# Mutational analysis of an antibody Fv designed against a DUF1858 domain-containing protein

The binder covers a surface of helices and connecting loops on a DUF1858 domain-containing protein from a Candidatus Bathyarchaeota archaeon. On this surface, aromatic and other hydrophobic side chains lie among acidic and basic ones.

Target sequence: MSKEKITENTTLEEILKHPETSSVLVKHGIYCPTCPYARFEMAMLKISDVARSYGANLDVLLKELNEAVEKGQ

Starting Fv: VH: EVQLVQSGAEVKKPGASVKVSCKASGFSSKDKYTHWVRQRPGQGLEWIGWIDLSDGETMFDPKFQGKARITVDASISTAYLELSRLRSDDTAVYYCSRNSFSYWGQGTLVTVSS VL: AVVMTQTPLSLPVTLGQPASISCKSSQSLDHGRPPPHLNWFQQRPGQSPKRLIYLVFILDSGVPDRFSGSGSGTDFTLKISRVEAEDLGVYYCWQSFDDIPTFGQGTKLEIK

Backbone model:
Amino acid sequence: MSKEKITENTTLEEILKHPETSSVLVKHGIYCPTCPYARFEMAMLKISDVARSYGANLDVLLKELNEAVEKGQ
Amino acid sequence: EVQLVQSGAEVKKPGASVKVSCKASGFSSKDKYTHWVRQRPGQGLEWIGWIDLSDGETMFDPKFQGKARITVDASISTAYLELSRLRSDDTAVYYCSRNSFSYWGQGTLVTVSS
Amino acid sequence: AVVMTQTPLSLPVTLGQPASISCKSSQSLDHGRPPPHLNWFQQRPGQSPKRLIYLVFILDSGVPDRFSGSGSGTDFTLKISRVEAEDLGVYYCWQSFDDIPTFGQGTKLEIK
């Protein structure tokens, strides 16, 4: 059940494998139930690039994503 | 050290098939999509399809459905594009690409002429 | 399918001058949320394509900062602030809005 920490280089696909991250992403304006990226892009898109594109605060986003994953363990 | 190396040029007659290879080296296991793109003489780029290296699933542009087949041999880190029932307008350079198009093979010229 | 239209198709420039290439899509690439699925590729003579820019404005690794991308909706632009000799080639815009990517027809950058 233990997973690597989510970092600026973690891909959107990897993040979305944790169902608890979806609400965190939406809170930061990253609405991924209707996420507009092709599957092959989601596999290679880093959360840092996604955060930059959506104007999200990367440091806060990473902290909240990791907290959500920790609680879901 | 990341590279994609494709097989050499092919000359085929109409009606034949061709199989182009794309050998990958230096890629992370997280990079699981190989794409194929063609470029006909004097024309732009056309996406053909991809293969998901983790499970062998494929997706194609509808114009290539039934014409193209994409496979992988994981033991030698090689993806393949097979084109069937070749026509003269299939003459093109065929590229493989990985990591969401940030790495490209050198291209393989397939010439179809009688 | 989404049609990508580039202008101009041929762009002669003098070294050191700026260059600008337009790409228009047949439908909005903004799905109510930026960024659009819009990339730029460079193809030098006799070479494979190279990704320059992804997600409209993010420079790929190793791409010089004289390249920039901008735009939204249906209108997108690639700019080169000072053209250098190695910039010769064809530039393609590209989208993957509906999982079936399409390329623009290309813009040939010619240095005189």

All structures and effects on binding described here are computed predictions, presumably reasonable but never measured. Residues are numbered sequentially along each chain, not by an antibody scheme. Binder residues carry the prefix VH or VL, and all others belong to the target. Each design is compared with the baseline, the best design up to that point.

## 1. VH Ser100→Thr

Where VH Ser100→Thr is made, the binder's predicted affinity is preserved. The CDR-H3 serine only grazes target Phe40, Glu41 and Met44. Threonine, which keeps the hydroxyl and adds a methyl group, rests against Phe40 and hydrogen bonds to its backbone. The closer contact brings no evident advantage, and the starting design remains the baseline.

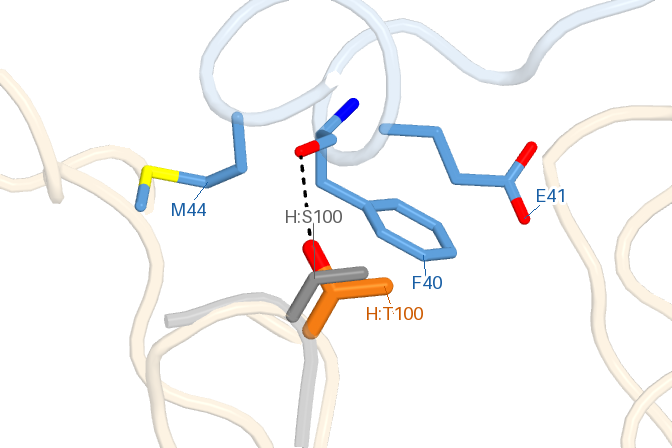
VH Ser100→Thr beside target Phe40, Glu41 and Met44, with the old side chain in gray, the new one in orange and target residues in blue. Only one of the repeated predictions is pictured each time, with dashes for its possible hydrogen bonds; some don't hold up in repeat predictions, and the text doesn't count them.

## 2. VH Asp31→Asn

Modelled binding to the target after VH Asp31→Asn is reduced. The aspartate, in CDR-H1, lies against target Met44, whereas the asparagine variant cannot be placed reliably on the target. Because the two side chains are close in size, the lost negative charge may be responsible, although a contact with methionine does not explain why. The aspartate is retained.

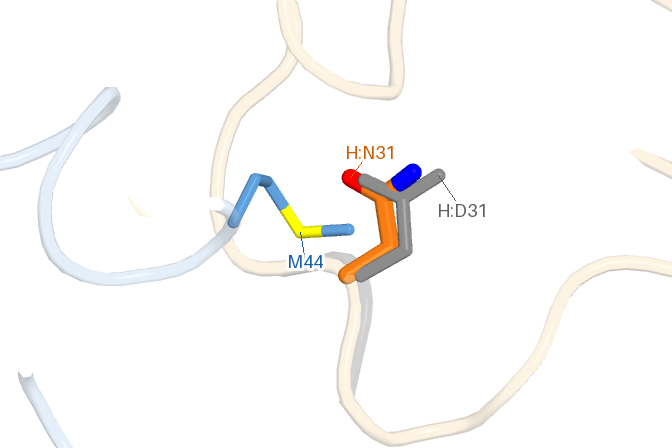
VH Asp31→Asn near target Met44, with the variant superimposed on the baseline pose.

## 3. VL Asp99→Tyr

Computed binding after VL Asp99→Tyr is on par with that of the baseline. This CDR-L3 aspartate touches target Ala38 and hydrogen bonds to the backbone of Arg39, while tyrosine makes no lasting contact. Those interactions seem dispensable in the starting design, but the mutation offers no gain and is not adopted.

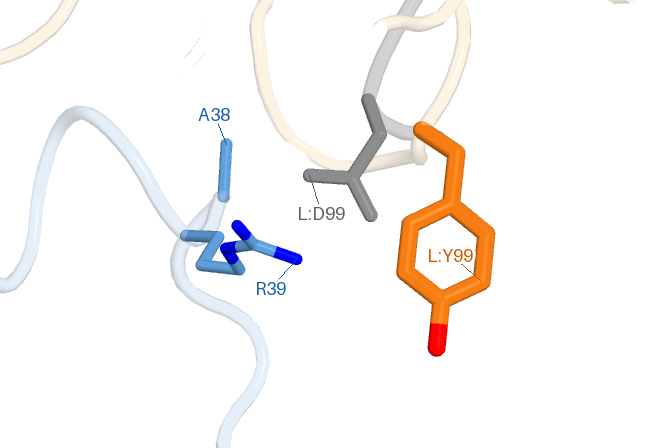
VL Asp99→Tyr with target Ala38 and Arg39.

## 4. VL Ser96→Leu

In the presence of VL Ser96→Leu, predicted binding appears diminished. The small CDR-L3 serine sits against target Phe40, a ring also surrounded by VL Trp94, VL Pro101 and several VH aromatics. With leucine, no dependable bound arrangement emerges. Although leucine suits an aromatic partner chemically, there is probably too little room for it here, and serine stays.

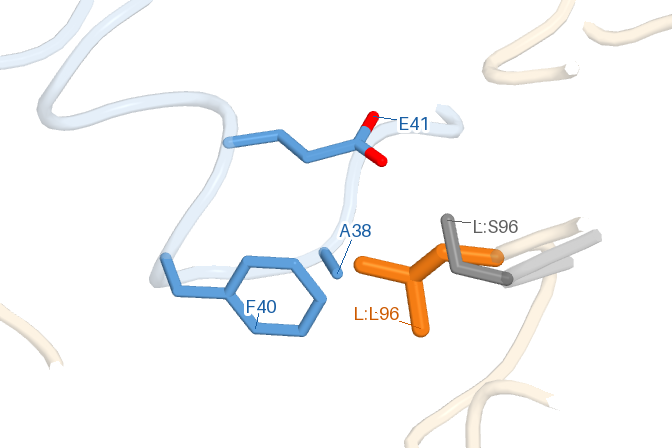
VL Ser96→Leu overlaid on the baseline pose, with target Ala38, Phe40 and Glu41.

## 5. VL Tyr54→His

The net prediction for VL Tyr54→His is that binding is unaffected. The framework tyrosine lies against target Asp49 and hydrogen bonds to it, and histidine does the same, although neighboring VL Leu55 loses contact with Tyr37. A smaller ring that can donate a hydrogen bond apparently serves this carboxylate about as well. The baseline is unchanged.

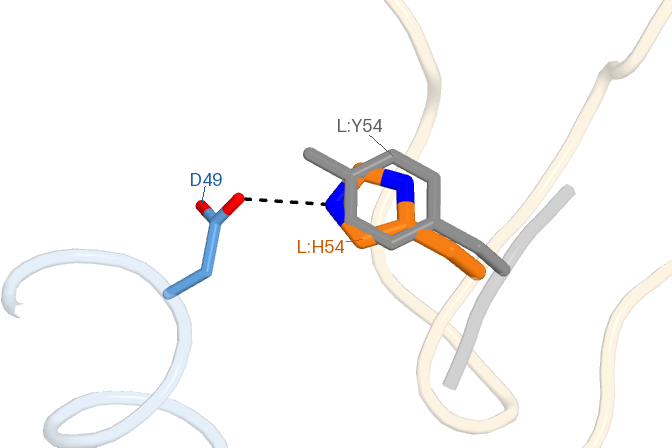
VL Tyr54→His next to target Asp49.

## 6. VL Asp99→Glu

Carrying VL Asp99→Glu, the binder forms a modelled interaction with the target that matches that of the baseline. Glutamate keeps the charge, the contact with target Ala38 and the hydrogen bond to the Arg39 backbone, and it also leans on Arg39. The extra methylene is accommodated without benefit, so the mutation is not carried forward.

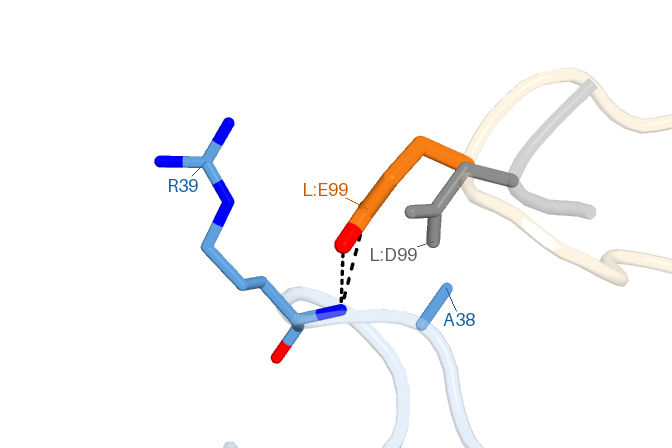
VL Asp99→Glu beside target Ala38 and Arg39.

## 7. VH Trp50→Phe

Where VH Trp50→Phe is made, affinity is expected to hold. The CDR-H2 tryptophan spans target Arg39 and Phe40. The smaller phenylalanine reaches only Phe40, and VH Phe101 loses its own contact with that residue. The remaining aromatic packing around Phe40 presumably suffices, and the baseline keeps its tryptophan.

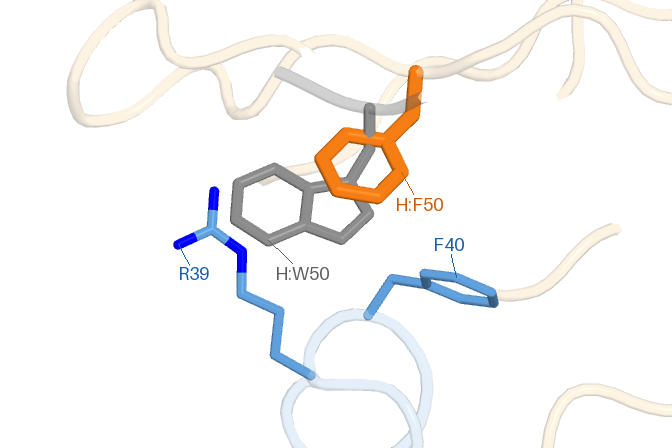
VH Trp50→Phe with target Arg39 and Phe40.

## 8. VH Tyr33→Val

After VH Tyr33→Val, binding to the target is predicted to fall. The CDR-H1 tyrosine lies against target Arg39 and Phe40, and the valine variant has no well-defined position on the target. A short, branched side chain probably cannot replace the broad face that a ring offers to arginine and phenylalanine. The mutation is dropped.

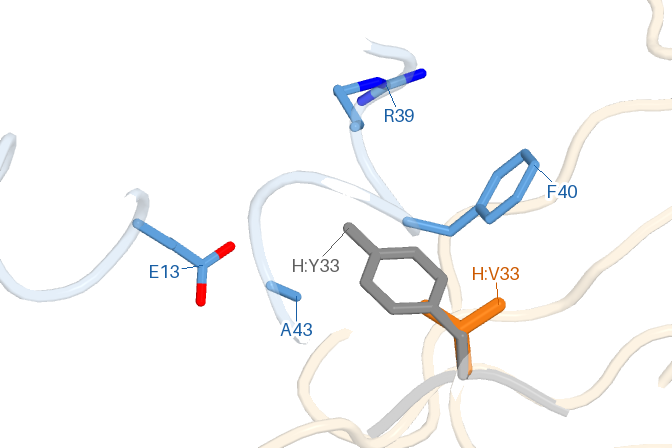
VH Tyr33→Val superimposed on the baseline pose, with target Glu13, Arg39, Phe40 and Ala43.

## 9. VL Leu55→Asn

Modelled binding after VL Leu55→Asn is worse than that of the baseline. This CDR-L2 leucine covers a hydrophobic patch formed by target Tyr37 and Leu45. The asparagine complex is too uncertain for its contacts to be read, but a polar amide is plausibly a poor match for that patch despite its similar size. Leucine is retained.

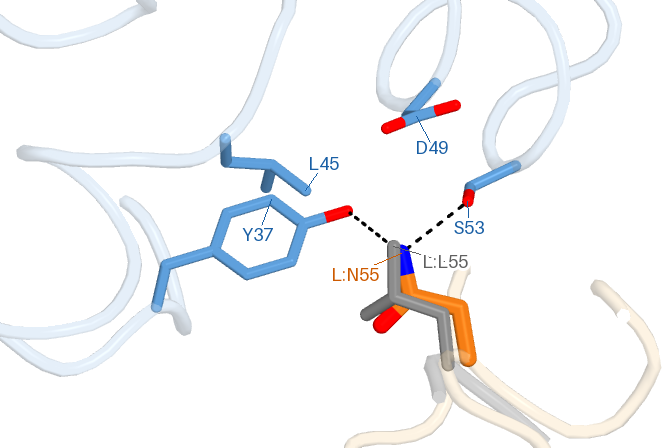
VL Leu55→Asn among target Tyr37, Leu45, Asp49 and Ser53.

## 10. VH Lys32→Arg

In the presence of VH Lys32→Arg, computed binding appears enhanced. The CDR-H1 lysine forms a salt bridge with target Glu13, and so does arginine, so the contacts alone do not account for the gain. The planar guanidinium group may meet the carboxylate with better hydrogen-bond geometry than the lysine amine does. This design becomes the baseline, and VH Arg32 is carried forward.

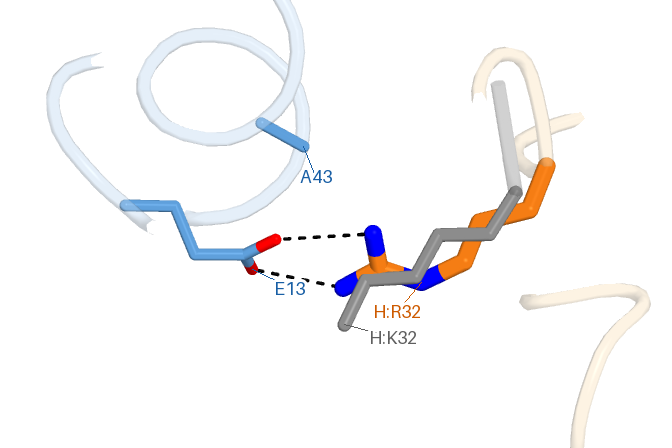
VH Lys32→Arg with target Glu13 and Ala43.

## 11. VL Phe97→Tyr

On balance, VL Phe97→Tyr leaves predicted binding unaffected. The CDR-L3 phenylalanine just brushes target Pro36, while tyrosine settles against it. Aromatic rings often pair well with proline, but the firmer contact yields no clear return here and the mutation is not kept.

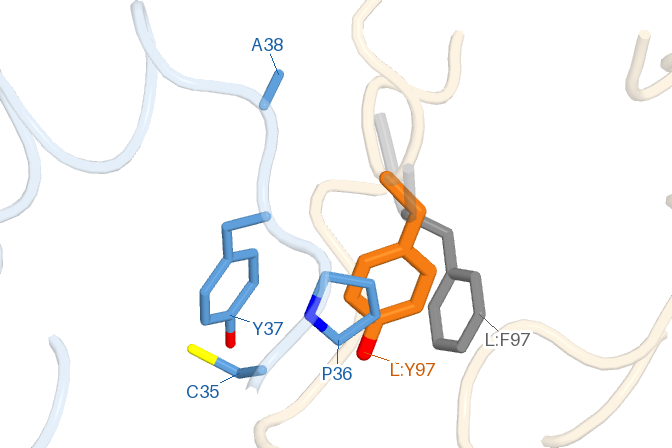
VL Phe97→Tyr alongside target Cys35, Pro36, Tyr37 and Ala38.

## 12. VL Ile58→Phe

Carrying VL Ile58→Phe, the binder is predicted to interact with the target far more weakly than the baseline does. In the baseline, this CDR-L2 isoleucine fits against the helical target residues Asp49 and Arg52. The phenylalanine variant finds no convincing binding mode, possibly because its longer, rigid side chain crowds the helix. Isoleucine stays.

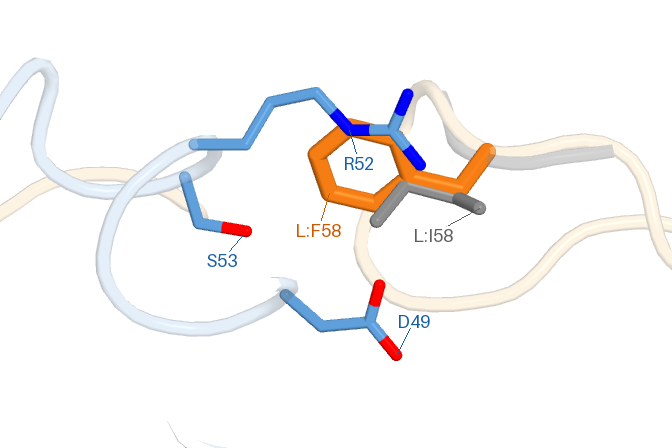
VL Ile58→Phe overlaid on the baseline pose, with target Asp49, Arg52 and Ser53.

## 13. VL Phe57→Ser

Where VL Phe57→Ser is made, computed affinity is maintained. The CDR-L2 phenylalanine rests on target Arg52, whereas serine has no persistent partner. The ring therefore seems to contribute little, even though it lies at the interface. The baseline is unchanged.

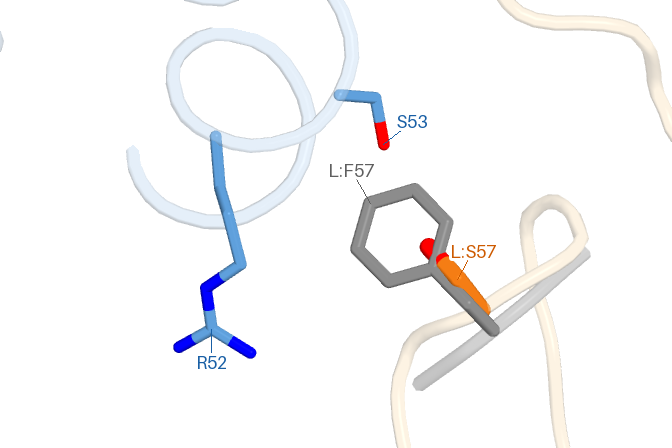
VL Phe57→Ser near target Arg52 and Ser53.

## 14. VL Pro36→His

Predicted binding to the target after VL Pro36→His is greatly improved. Neither proline nor histidine at this CDR-L1 position makes a stable contact with the target, and the differences appear elsewhere. VL His31 now meets target Tyr37, VL Tyr54 meets Leu45 and VH Asn99 meets Met44. Meanwhile, VL Leu55 gives up its packing against Asp49, as does VL Trp94 against Glu41.

The effect is thus likely to be indirect. VL Pro36 is the last of three consecutive prolines, which restrict the backbone, and replacing it may let the loop and the Fv as a whole seat more favorably. This design, with VH Arg32 and VL His36, becomes the baseline.

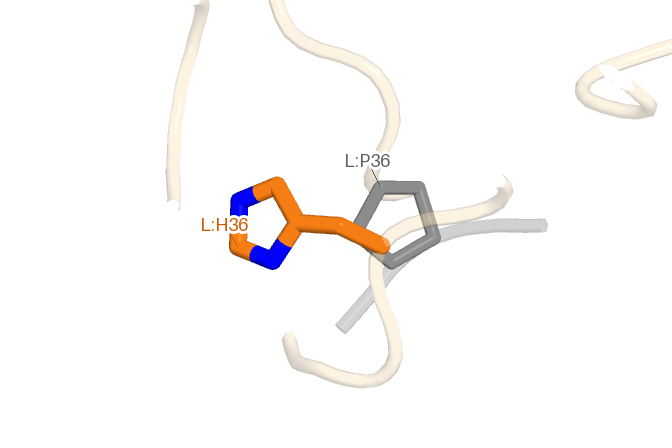
VL Pro36→His, with no target residue near enough to be shown.

## 15. VL Leu55→Arg

Computed binding after VL Leu55→Arg is far worse than that of the baseline. Leucine contacts target Leu45, whereas arginine lies against Tyr37 and Asp49 and forms salt bridges with Glu41 and Asp49. VL Pro35 also gains contact with Tyr37, and VL His37 hydrogen bonds to the backbone of target Pro36. However, VH Trp50 and VH Phe101 come away from Phe40, and VL His31 from Cys35.

The new polar interactions apparently do not repay the lost hydrophobic packing. Together with the asparagine result, this suggests that the position needs a nonpolar side chain, and leucine is kept.

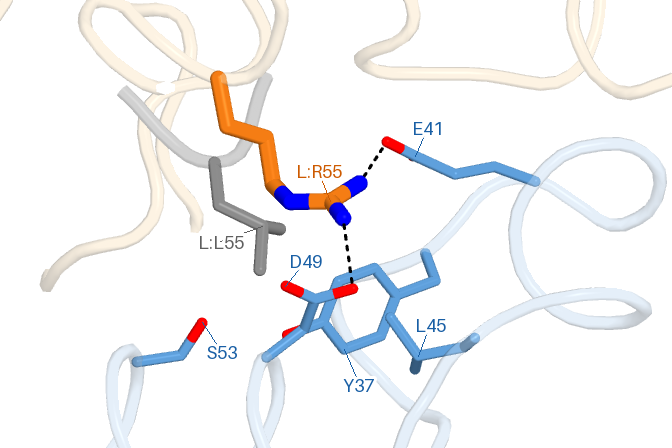
VL Leu55→Arg among target Tyr37, Glu41, Leu45, Asp49 and Ser53.

## 16. VL Asp98→Gly

In the presence of VL Asp98→Gly, modelled binding appears sharply diminished. The CDR-L3 aspartate sits against target Pro36, a contact that glycine does not maintain. VL His31 also leaves Tyr37, and VL His37 loses its hydrogen bond to Glu41. New contacts from VH Ser100 to the Phe40 backbone, VL Leu55 to Asp49 and VL Phe57 to Arg52 do not compensate. Besides removing a side chain, glycine may make the loop too flexible. The mutation is discarded.

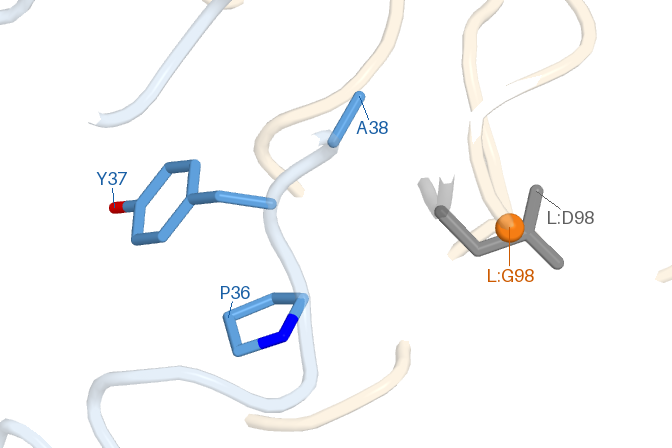
VL Asp98→Gly with target Pro36, Tyr37 and Ala38.

## 17. VL Asp99→Glu

The net prediction for VL Asp99→Glu on the current baseline is much poorer binding. Here the aspartate forms a salt bridge with target Arg39 as well as the backbone hydrogen bond. Glutamate preserves these and adds packing against Ala38 and Arg39. Elsewhere, VH Ser100 gains a hydrogen bond to the Phe40 backbone and VL Phe57 reaches Arg52, but VL Ser96 shifts its packing from Phe40 to Glu41, VH Trp50 loses Phe40 and VH Asn99 loses Met44.

The same mutation is neutral in design 6, which lacks VH Arg32 and VL His36. The current interface may leave less slack, so that a longer side chain disturbs the fit around Phe40. Aspartate is retained.

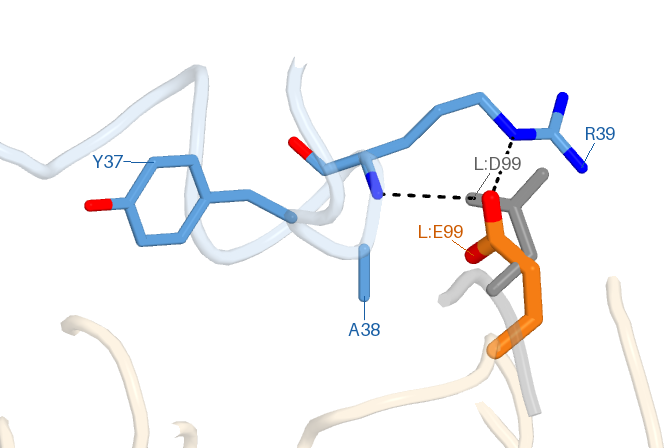
VL Asp99→Glu beside target Tyr37, Ala38 and Arg39.

## 18. VH Phe101→Met

Carrying VH Phe101→Met, the binder forms a computed interaction that is much weaker than that of the baseline. The CDR-H3 phenylalanine lies against target Phe40, while methionine holds no consistent contact. VH Asn99 also loses Met44 and VL Tyr54 loses Leu45, although VL Leu55 gains Asp49. Design 7 loses the contact between VH Phe101 and Phe40 without penalty, so the ring may also matter for supporting the surrounding site. The mutation is not adopted.

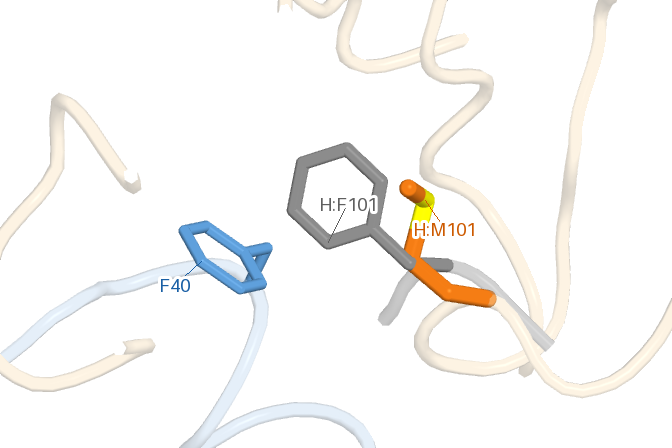
VH Phe101→Met next to target Phe40.

## Final design

The best design overall is design 14, which carries VH Lys32→Arg / VL Pro36→His and is predicted to bind far better than the starting Fv.

Final Fv: VH: EVQLVQSGAEVKKPGASVKVSCKASGFSSKDRYTHWVRQRPGQGLEWIGWIDLSDGETMFDPKFQGKARITVDASISTAYLELSRLRSDDTAVYYCSRNSFSYWGQGTLVTVSS VL: AVVMTQTPLSLPVTLGQPASISCKSSQSLDHGRPPHHLNWFQQRPGQSPKRLIYLVFILDSGVPDRFSGSGSGTDFTLKISRVEAEDLGVYYCWQSFDDIPTFGQGTKLEIK

Its interface is modelled with confidence, and CDR-L1 is more broadly engaged than at the start. VL His31 lies along target Cys35, Pro36 and Tyr37. VL Arg33 covers target Gly29, Ile30, Tyr31 and Tyr54, and the backbone of VL Pro34 hydrogen bonds to target Tyr54.

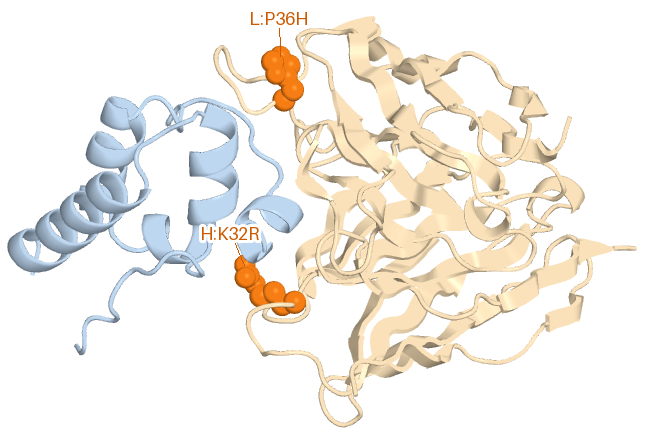
The final complex, with the target in pale blue, the binder in pale orange and the side chains from VH Lys32→Arg / VL Pro36→His as orange spheres.

## What this target wants from a binder

The predictions favor a close-fitting, largely aromatic pocket around target Phe40, built from VH Tyr33, VH His35, VH Trp50, VH Phe101, VL Trp94, VL Ser96 and VL Pro101. Rings are preferred at VH positions 33 and 101, and a small side chain at VL position 96. Beside this pocket, they favor nonpolar VL Leu55 against target Leu45, with aliphatic VL Ile58 and a hydrogen-bonding ring at VL position 54 facing Asp49.

Around this core, the favored design pairs opposite charges: VH Arg32, preferred over lysine, with target Glu13, VH Lys30 with Glu14, and VH Glu57 and VL Asp99 with Arg39. Aspartate is also preferred to the alternatives tried at VH position 31 and VL position 98. Histidine is strongly favored over proline at VL position 36, probably through its effect on loop shape.

The predictions argue against adding bulk at VL Ser96 or VL Ile58, placing polar or charged residues at VL Leu55, and trading packing on Phe40 for extra polar contacts. They also caution against assuming that a tolerated mutation stays tolerated, since glutamate at VL position 99 is neutral in the starting design but costly in the final one.